# Shaping a minibinder against a Rhodobacterales metal-binding protein

The starting design is a 65-residue minibinder that lays its strands and a helix against a metal-binding protein from Rhodobacterales. The target sequence may be just one domain of that protein.

Target: MRPEKGDAVISVCANCEGGVALYEALGALVGDEPLRLVPCMNACAQGGALAIREPGREAYLFGGVSAAMAPDLVTFLRLYRAAPKGRIEDARPMGALRHCLIGRIPA

Starting design: DRENALFVEERRQGDKTYTFIATPESDETVIITIAVPGGSLSVRVKKKNAREAVDNFFEDLIPPQ

Computed backbone of the complex, before any changes:
Amino acid sequence: MRPEKGDAVISVCANCEGGVALYEALGALVGDEPLRLVPCMNACAQGGALAIREPGREAYLFGGVSAAMAPDLVTFLRLYRAAPKGRIEDARPMGALRHCLIGRIPA
Amino acid sequence: DRENALFVEERRQGDKTYTFIATPESDETVIITIAVPGGSLSVRVKKKNAREAVDNFFEDLIPPQ
């Protein structure tokens, strides 16, 4: 049993173009953060889809994310964890990633 | 829009109800709209995967309680 499974933070779509490369780049940077490679997010029109969610925090869905953006995702995680309810009010530190947002789901 | 829906499903997580609405876009694609008080988002998916996409969004995107 993995009690933290409900605490999974990051799901990366394996079937999206570049998704496995994104997953590998993130794994190299985040270490022991909960990072999952899922078979299908069904959100990848032209590139990597990834979802970030945590109990009590807003969920974020990004698309068109490339492996080169992995450092921007690390920055996102820091902001997300520091922000009340995960609601990031200033996305400028995320660089190019801020343009990949598909949407958010309120907590 | 909802009048053209292939299906509408409600799923509960905690005290919130999320409505998933699948509407046709083409012969092979649908739009899944996830509606909740305070917001919604829409994602294009393959029609053959529409039901699976709802399950995956519910499991991988909807915040746990």

The binder's strands cover the end of the target chain, from Ile102 to Ala107. Its helix runs past the target's Cys40 to Ala43 loop toward a surface where Arg36 and Arg53 sit among nonpolar residues such as Val38, Ala59 and Leu61.

Every structure here is a prediction, and every effect on binding is computed from those models rather than measured.

## The helix face

The first design changes binder asparagine 56 to lysine. From the helix, the asparagine hydrogen-bonds to the backbone of target Cys40. Predicted affinity falls sharply relative to the start, and the binder can no longer be placed reliably on the target. A short, neutral amide probably suits this close approach to the backbone better than a long, charged chain.

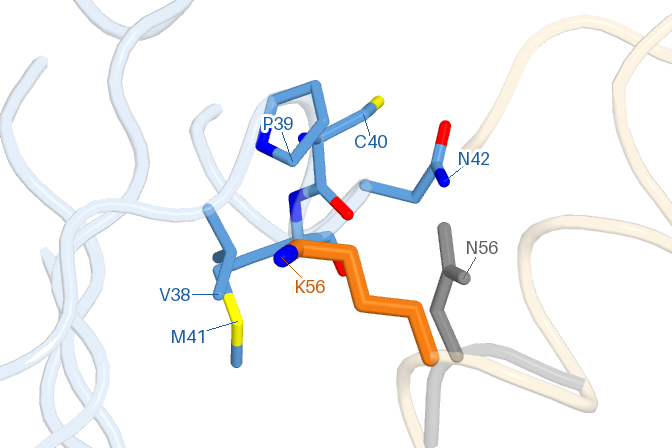
Asparagine 56 to lysine, overlaid on the earlier pose near target Cys40, Met41 and Asn42, with the old side chain gray, the new one orange and the target blue. The close-ups each come from a single predicted structure, whose polar contacts are dashed; some don't hold up in repeat predictions, and the text doesn't count them.

Next comes leucine 61 to phenylalanine, at the end of the binder's helix. This leucine nestles against the target's Ala59, Leu61 and Ile105. The design underperforms the start in silico, and its position on the target is uncertain. Both side chains are hydrophobic, so the likely problem is the size and stiffness of the ring.

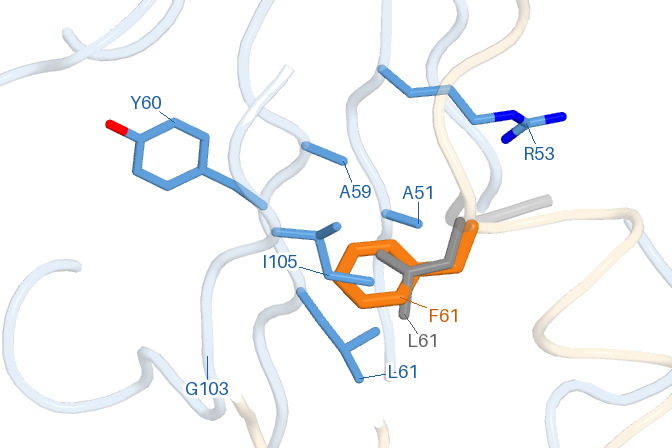
Binder leucine 61 to phenylalanine, among target Ala59, Leu61 and Ile105.

Another design changes phenylalanine 57 to aspartate and aspartate 60 to leucine, both in the helix. Phe57 rests on target Ala43. Asp60 touches target Ser11 and Val38, forms a salt bridge with Arg36 and makes a backbone hydrogen bond to Arg53. The pair is predicted to be strongly deleterious, and no dependable model of the complex emerges. Burying a new charge could be costly, as could losing a salt bridge, but this design cannot separate the two.

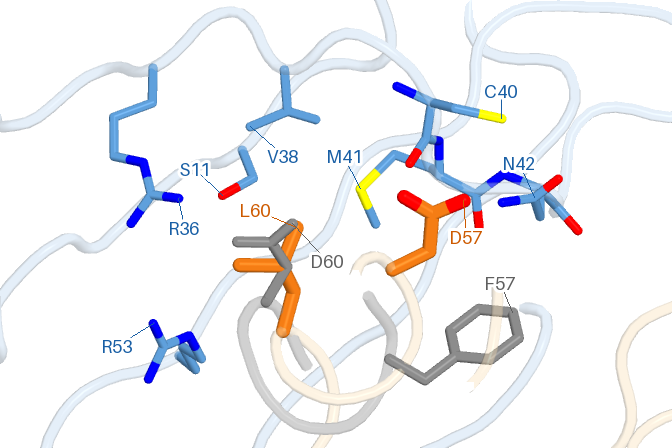
Phenylalanine 57 to aspartate and aspartate 60 to leucine, overlaid on the earlier pose beside target Arg36, Val38 and Arg53.

Earlier in the helix, glutamate 52 changes to histidine. The glutamate only grazes target Asn42. Predicted affinity decreases, and the binder's placement becomes doubtful. So faint a contact does not explain the result.

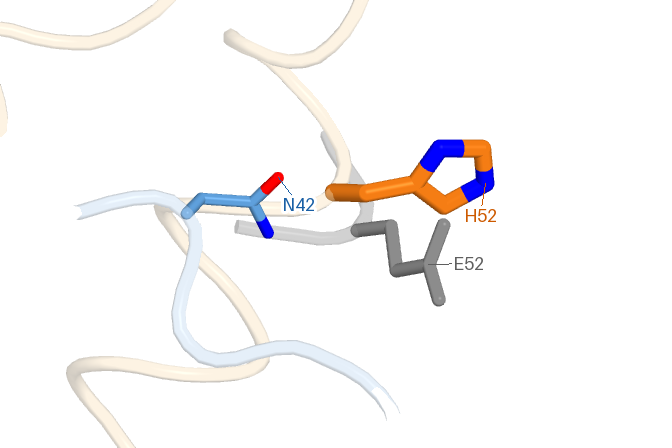
Glutamate 52 to histidine, next to target Asn42.

## The strands over the target's tail

Still working from the start, the next design changes lysine 16 to serine in the binder's second strand. The lysine hydrogen-bonds to the backbone of target Ala107. The change is predicted to be deleterious, leaving no trustworthy arrangement to inspect. Serine can donate a hydrogen bond too, but it is probably too short to span the gap.

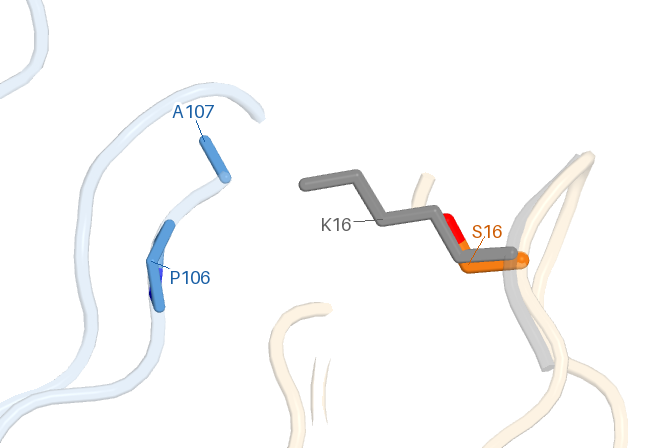
Lysine 16 to serine, near target Pro106 and Ala107.

In the fourth strand, binder leucine 41 changes to methionine. The leucine lies against target Ile102, Gly103 and Ile105. This design outperforms the start in silico and becomes the running best, so the methionine is carried forward. It keeps the old contacts and adds the target's Leu61 and Arg104. Binder Val43 also reaches target Leu61, while binder Asp60 leaves target Ser11. A longer, unbranched side chain plausibly molds itself to more of this surface.

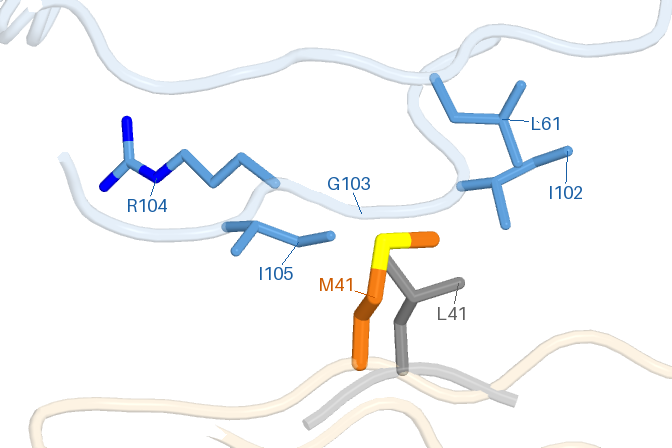
Binder leucine 41 to methionine, with target Leu61 and Ile102 through Ile105.

## The helix and the arginine patch

On this background, one design changes binder leucine 61 to glycine and proline 64 to phenylalanine. The leucine touches target Leu61 and Ile105, and the proline, in the loop after the helix, touches target Pro55. Predicted affinity drops steeply, with no convincing docked arrangement. Glycine removes a hydrophobic side chain and tends to loosen helices, although losing the rigid proline may also contribute.

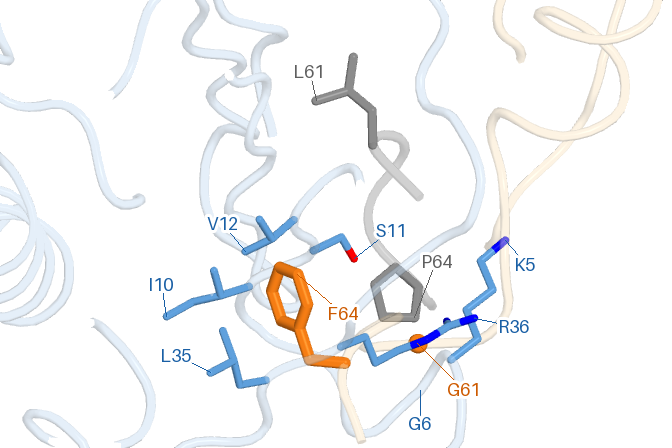
Leucine 61 to glycine and proline 64 to phenylalanine, overlaid on the earlier pose, with target Ile10, Ser11, Val12 and Arg36.

The following design returns to asparagine 56 to lysine. In the running best, this asparagine hydrogen-bonds to target Asn42 as well as the Cys40 backbone. The design underperforms by a wide margin in silico, and again the binder finds no clear seat. The same result on two backgrounds suggests that lysine is a poor match for this target loop.

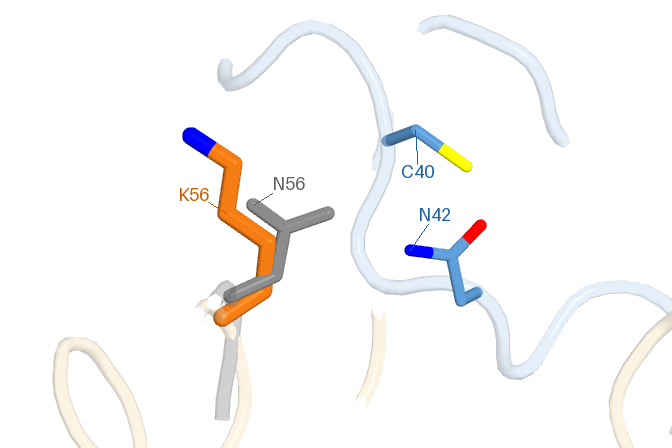
Asparagine 56 to lysine, beside target Cys40 and Asn42.

Next, binder methionine 41 changes to phenylalanine and aspartate 60 to isoleucine. The methionine covers target Leu61 and Ile102 through Ile105, while the aspartate engages target Arg36, Val38 and Arg53. The combination is predicted to be neutral and is not kept. Binder Phe41 holds the Ile102 to Ile105 stretch but misses target Leu61. Binder Ile60 keeps Val38 and the backbone bond to Arg53 and adds target Met41, while binder Glu59 takes over the salt bridge to Arg36. The changes may each be harmless, or they may cancel.

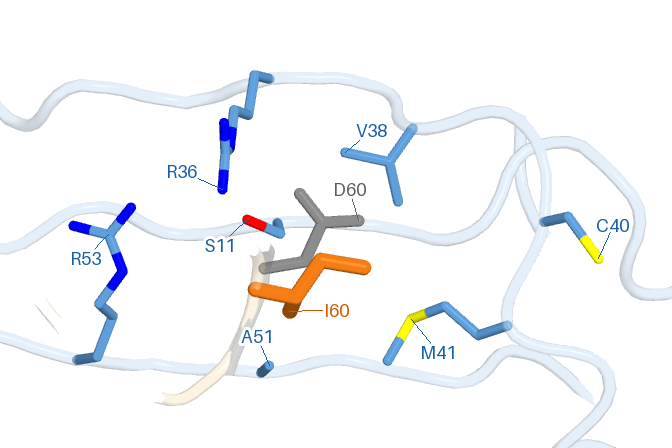
Aspartate 60 to isoleucine, among target Arg36, Val38, Met41 and Arg53.

Then comes aspartate 60 to leucine alone, replacing the residue that pairs with target Arg36, touches Val38 and bonds through the backbone to Arg53. Predicted affinity increases, and Leu60 joins Met41 in the running best. The leucine rests on target Val38 without the backbone bond. Binder Glu59 now forms salt bridges with target Arg36 and Arg53, and binder Pro63 trades target Ala59 for Glu54, though some packing on target Leu61 is lost.

A likely reading is that leucine suits the nonpolar valine while the neighboring glutamate handles the charges. This also casts suspicion on aspartate 57 in the earlier pair, although that background was different.

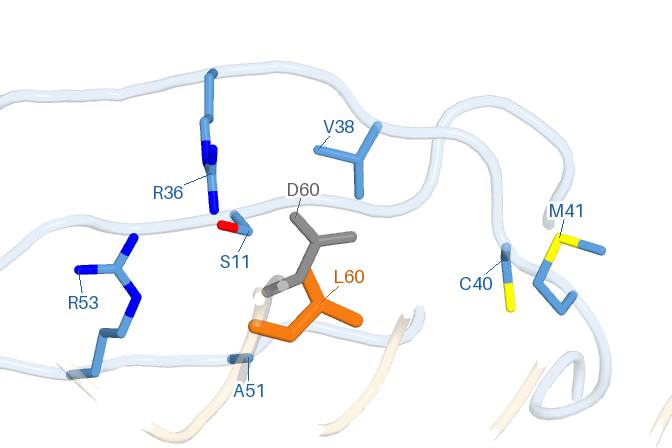
Aspartate 60 to leucine, among target Arg36, Val38, Met41 and Arg53.

## Around the target's Pro106 and Pro55

The next design changes lysine 16 to tyrosine and proline 63 to aspartate. Lys16 now touches target Ala107 and hydrogen-bonds to the backbone there and at Pro106. Pro63 lies along target Arg53, Glu54 and Pro55. In silico, the design underperforms the running best. Tyr16 leans on Pro106 without the hydrogen bonds, and Asp63 has no lasting partner. Binder Tyr18 and Pro64 gain contacts, but Glu59 loses its hold on target Arg53. The lost polar bonds may outweigh the gains, and either change could be responsible.

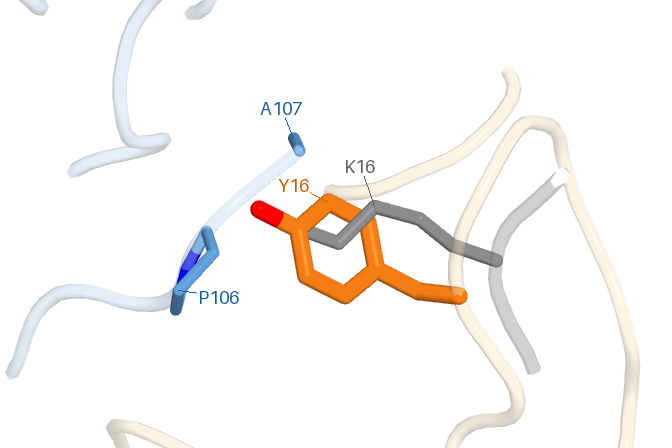
Lysine 16 to tyrosine, near target Pro106 and Ala107.

In the binder's fourth strand, glycine 39 changes to valine. The glycine just brushes target Pro106. The change is predicted to be highly deleterious. Valine does settle against Pro106, and contacts appear elsewhere, but binder Met41 loses target Arg104. The branched side chain may strain a backbone shape that glycine adopts easily, so added contact need not mean a better fit.

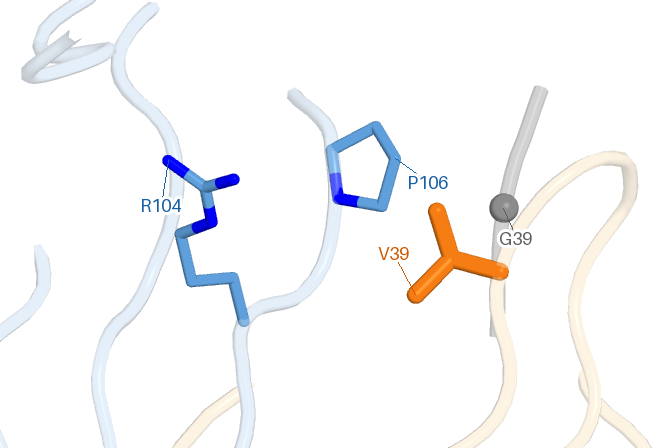
Glycine 39 to valine, with target Arg104 and Pro106.

Another design changes both proline 63 and proline 64 to aspartate. The first lies along target Arg53 to Pro55, and the second only skims Arg53 and Pro55. Predicted affinity decreases greatly. Asp63 forms a salt bridge with Arg53 and touches Pro55, while Asp64 hardly engages. Despite some gains nearby, binder Glu59 loses its backbone bond to Arg53, and the strands lose packing on target Arg104 and Ile105. A new salt bridge may not repay the cost of a floppier loop crowded with negative charge.

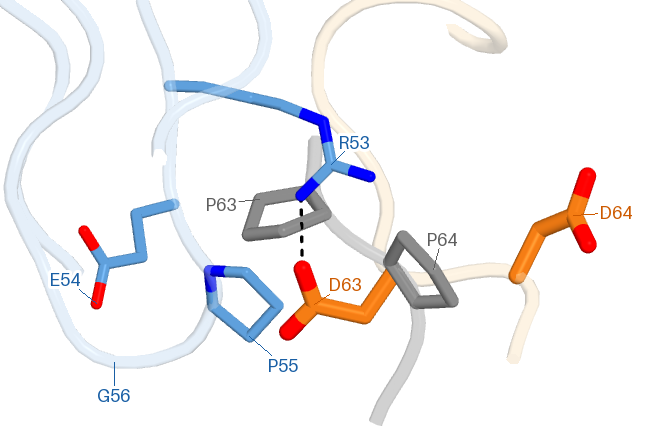
Prolines 63 and 64 to aspartate, beside target Arg53, Glu54 and Pro55.

## The helix and the binder's loops

Back in the helix, glutamate 52 changes to methionine. In the running best, the glutamate makes no consistent contact with the target. Predicted affinity is essentially unchanged, and the glutamate stays. Methionine merely brushes target Asn42, probably too lightly to matter.

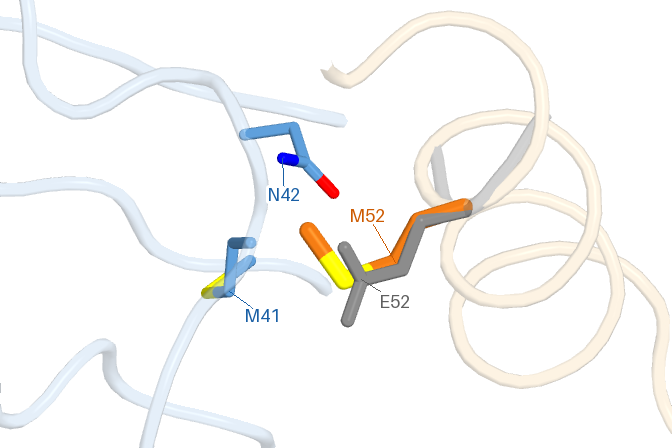
Glutamate 52 to methionine, near target Met41 and Asn42.

Next is lysine 16 to phenylalanine, at the position that hydrogen-bonds to the backbone of target Pro106 and Ala107. This design underperforms in silico. The ring still touches Ala107 but cannot make those bonds. Together with the serine result, this suggests that the site favors a long side chain with a positive, hydrogen-bonding tip.

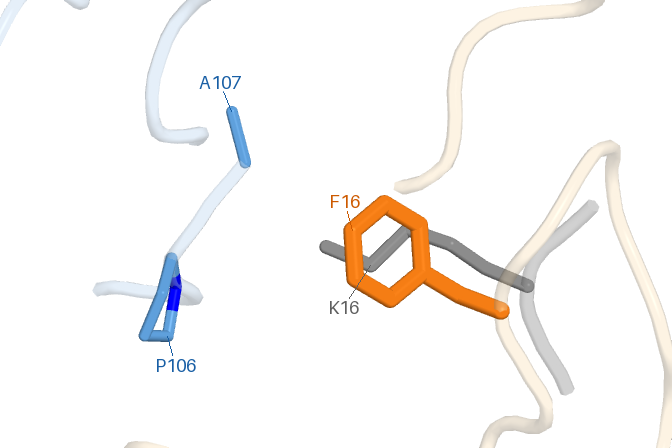
Lysine 16 to phenylalanine, near target Pro106 and Ala107.

The following design changes binder leucine 61 to lysine. Here the leucine sits against target Ala59 and Ile105. A large loss of affinity is predicted, and the complex has no well-defined arrangement. Lysine would bring a positive charge onto a nonpolar patch near target Arg53, which is probably unfavorable on both counts.

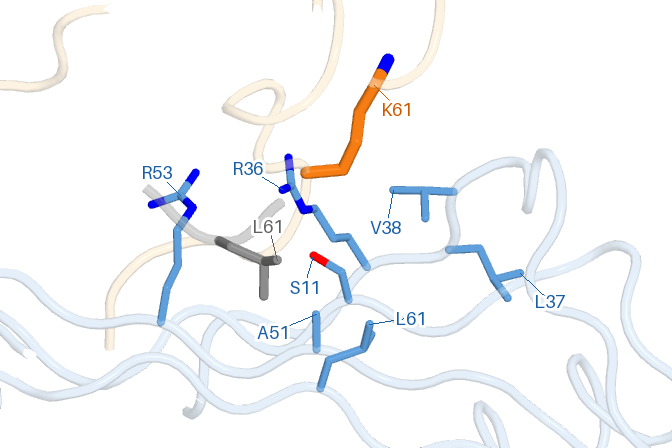
Binder leucine 61 to lysine, overlaid on the earlier pose, with target Val38, Ala51, Arg53 and Leu61.

One design pairs proline 37 to lysine, in a binder loop, with phenylalanine 57 to leucine, in the helix. Neither old residue holds a steady contact in the running best. The pair is predicted to be beneficial, and both changes are carried forward. Lys37 lightly touches target Pro106, and Leu57 grazes target Leu61.

The clearer differences lie elsewhere. Binder Tyr18 bonds to the backbone of target Pro106, Leu60 gains a backbone bond to target Arg53, and Pro63 reaches target Ala107, while binder Leu61 leaves target Ile105. The binder may be settling into a better position, but neither change can take the credit alone.

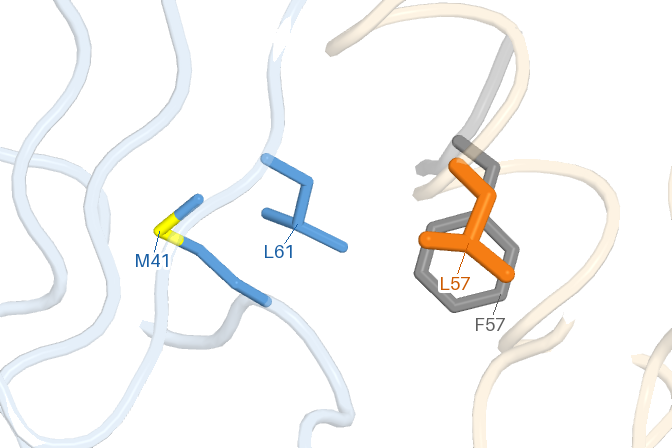
Phenylalanine 57 to leucine, with target Met41 and Leu61.

From there, proline 63 changes to aspartate alone. The proline contacts target Arg53, Glu54, Pro55 and Ala107. Predicted affinity decreases, so the proline stays. Asp63 finds no stable contact, and although binder Pro64 moves onto Arg53, binder Glu59 loses its bonds to that arginine and Tyr18 its bond to target Pro106. The proline's ring likely supplies packing while holding its neighbors in place.

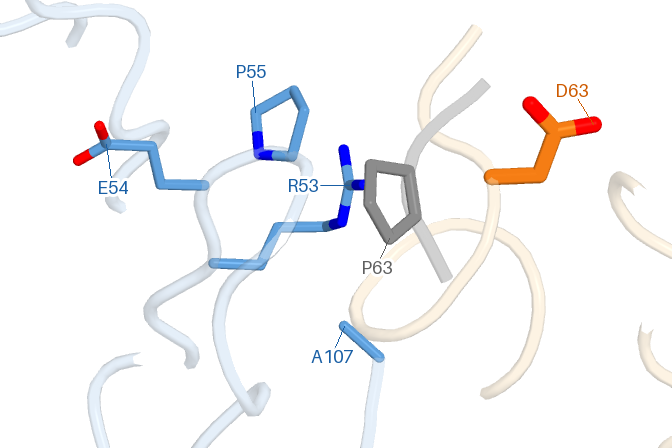
Proline 63 to aspartate, beside target Arg53, Glu54, Pro55 and Ala107.

## The interface as a whole

The best design overall combines leucine 41 to methionine, aspartate 60 to leucine, proline 37 to lysine and phenylalanine 57 to leucine. It far outperforms the start in silico, and its interface is modelled with confidence.

Final design: DRENALFVEERRQGDKTYTFIATPESDETVIITIAVKGGSMSVRVKKKNAREAVDNLFELLIPPQ

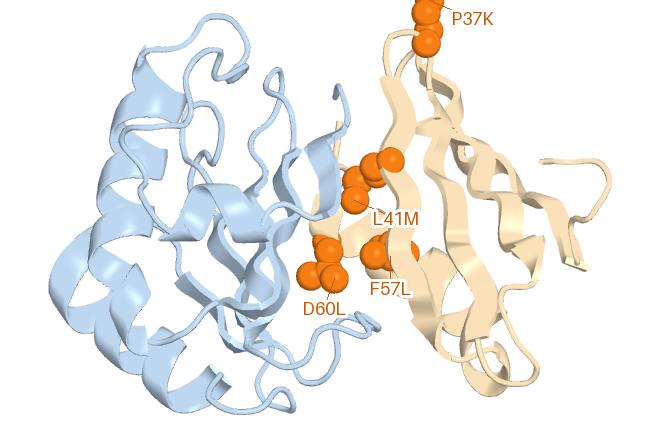
The final complex, with the target pale blue, the binder pale orange and the side chains that differ from the start as orange spheres.

Along the target's tail, the predictions favor hydrophobic cover edged with hydrogen bonds. A flexible methionine at binder position 41 spreads over target Leu61 and Gly103 to Ile105, while binder Ile34 and Val36 cover Ile105 and Tyr18 bonds to the Pro106 backbone. Position 39 does better as glycine than as valine. Lysine is preferred to serine or phenylalanine at 16, even though it only rests against target Ala107 in the final model.

On the helix side, the predictions favor a small amide at binder position 56 for target Asn42, and leucines at 60 and 61 for the nonpolar surface. Binder Glu59 pairs with target Arg36 and Arg53, and Pro63 lies along the target's Arg53 to Pro55 stretch. Binder Lys37 and Leu57 are supported only as a pair. The changes to avoid, by these predictions, are lysine at 56, lysine or phenylalanine at 61, histidine at 52 and aspartate at 63. Aspartate at 57 and glycine at 61 are also suspect, though neither is tested alone.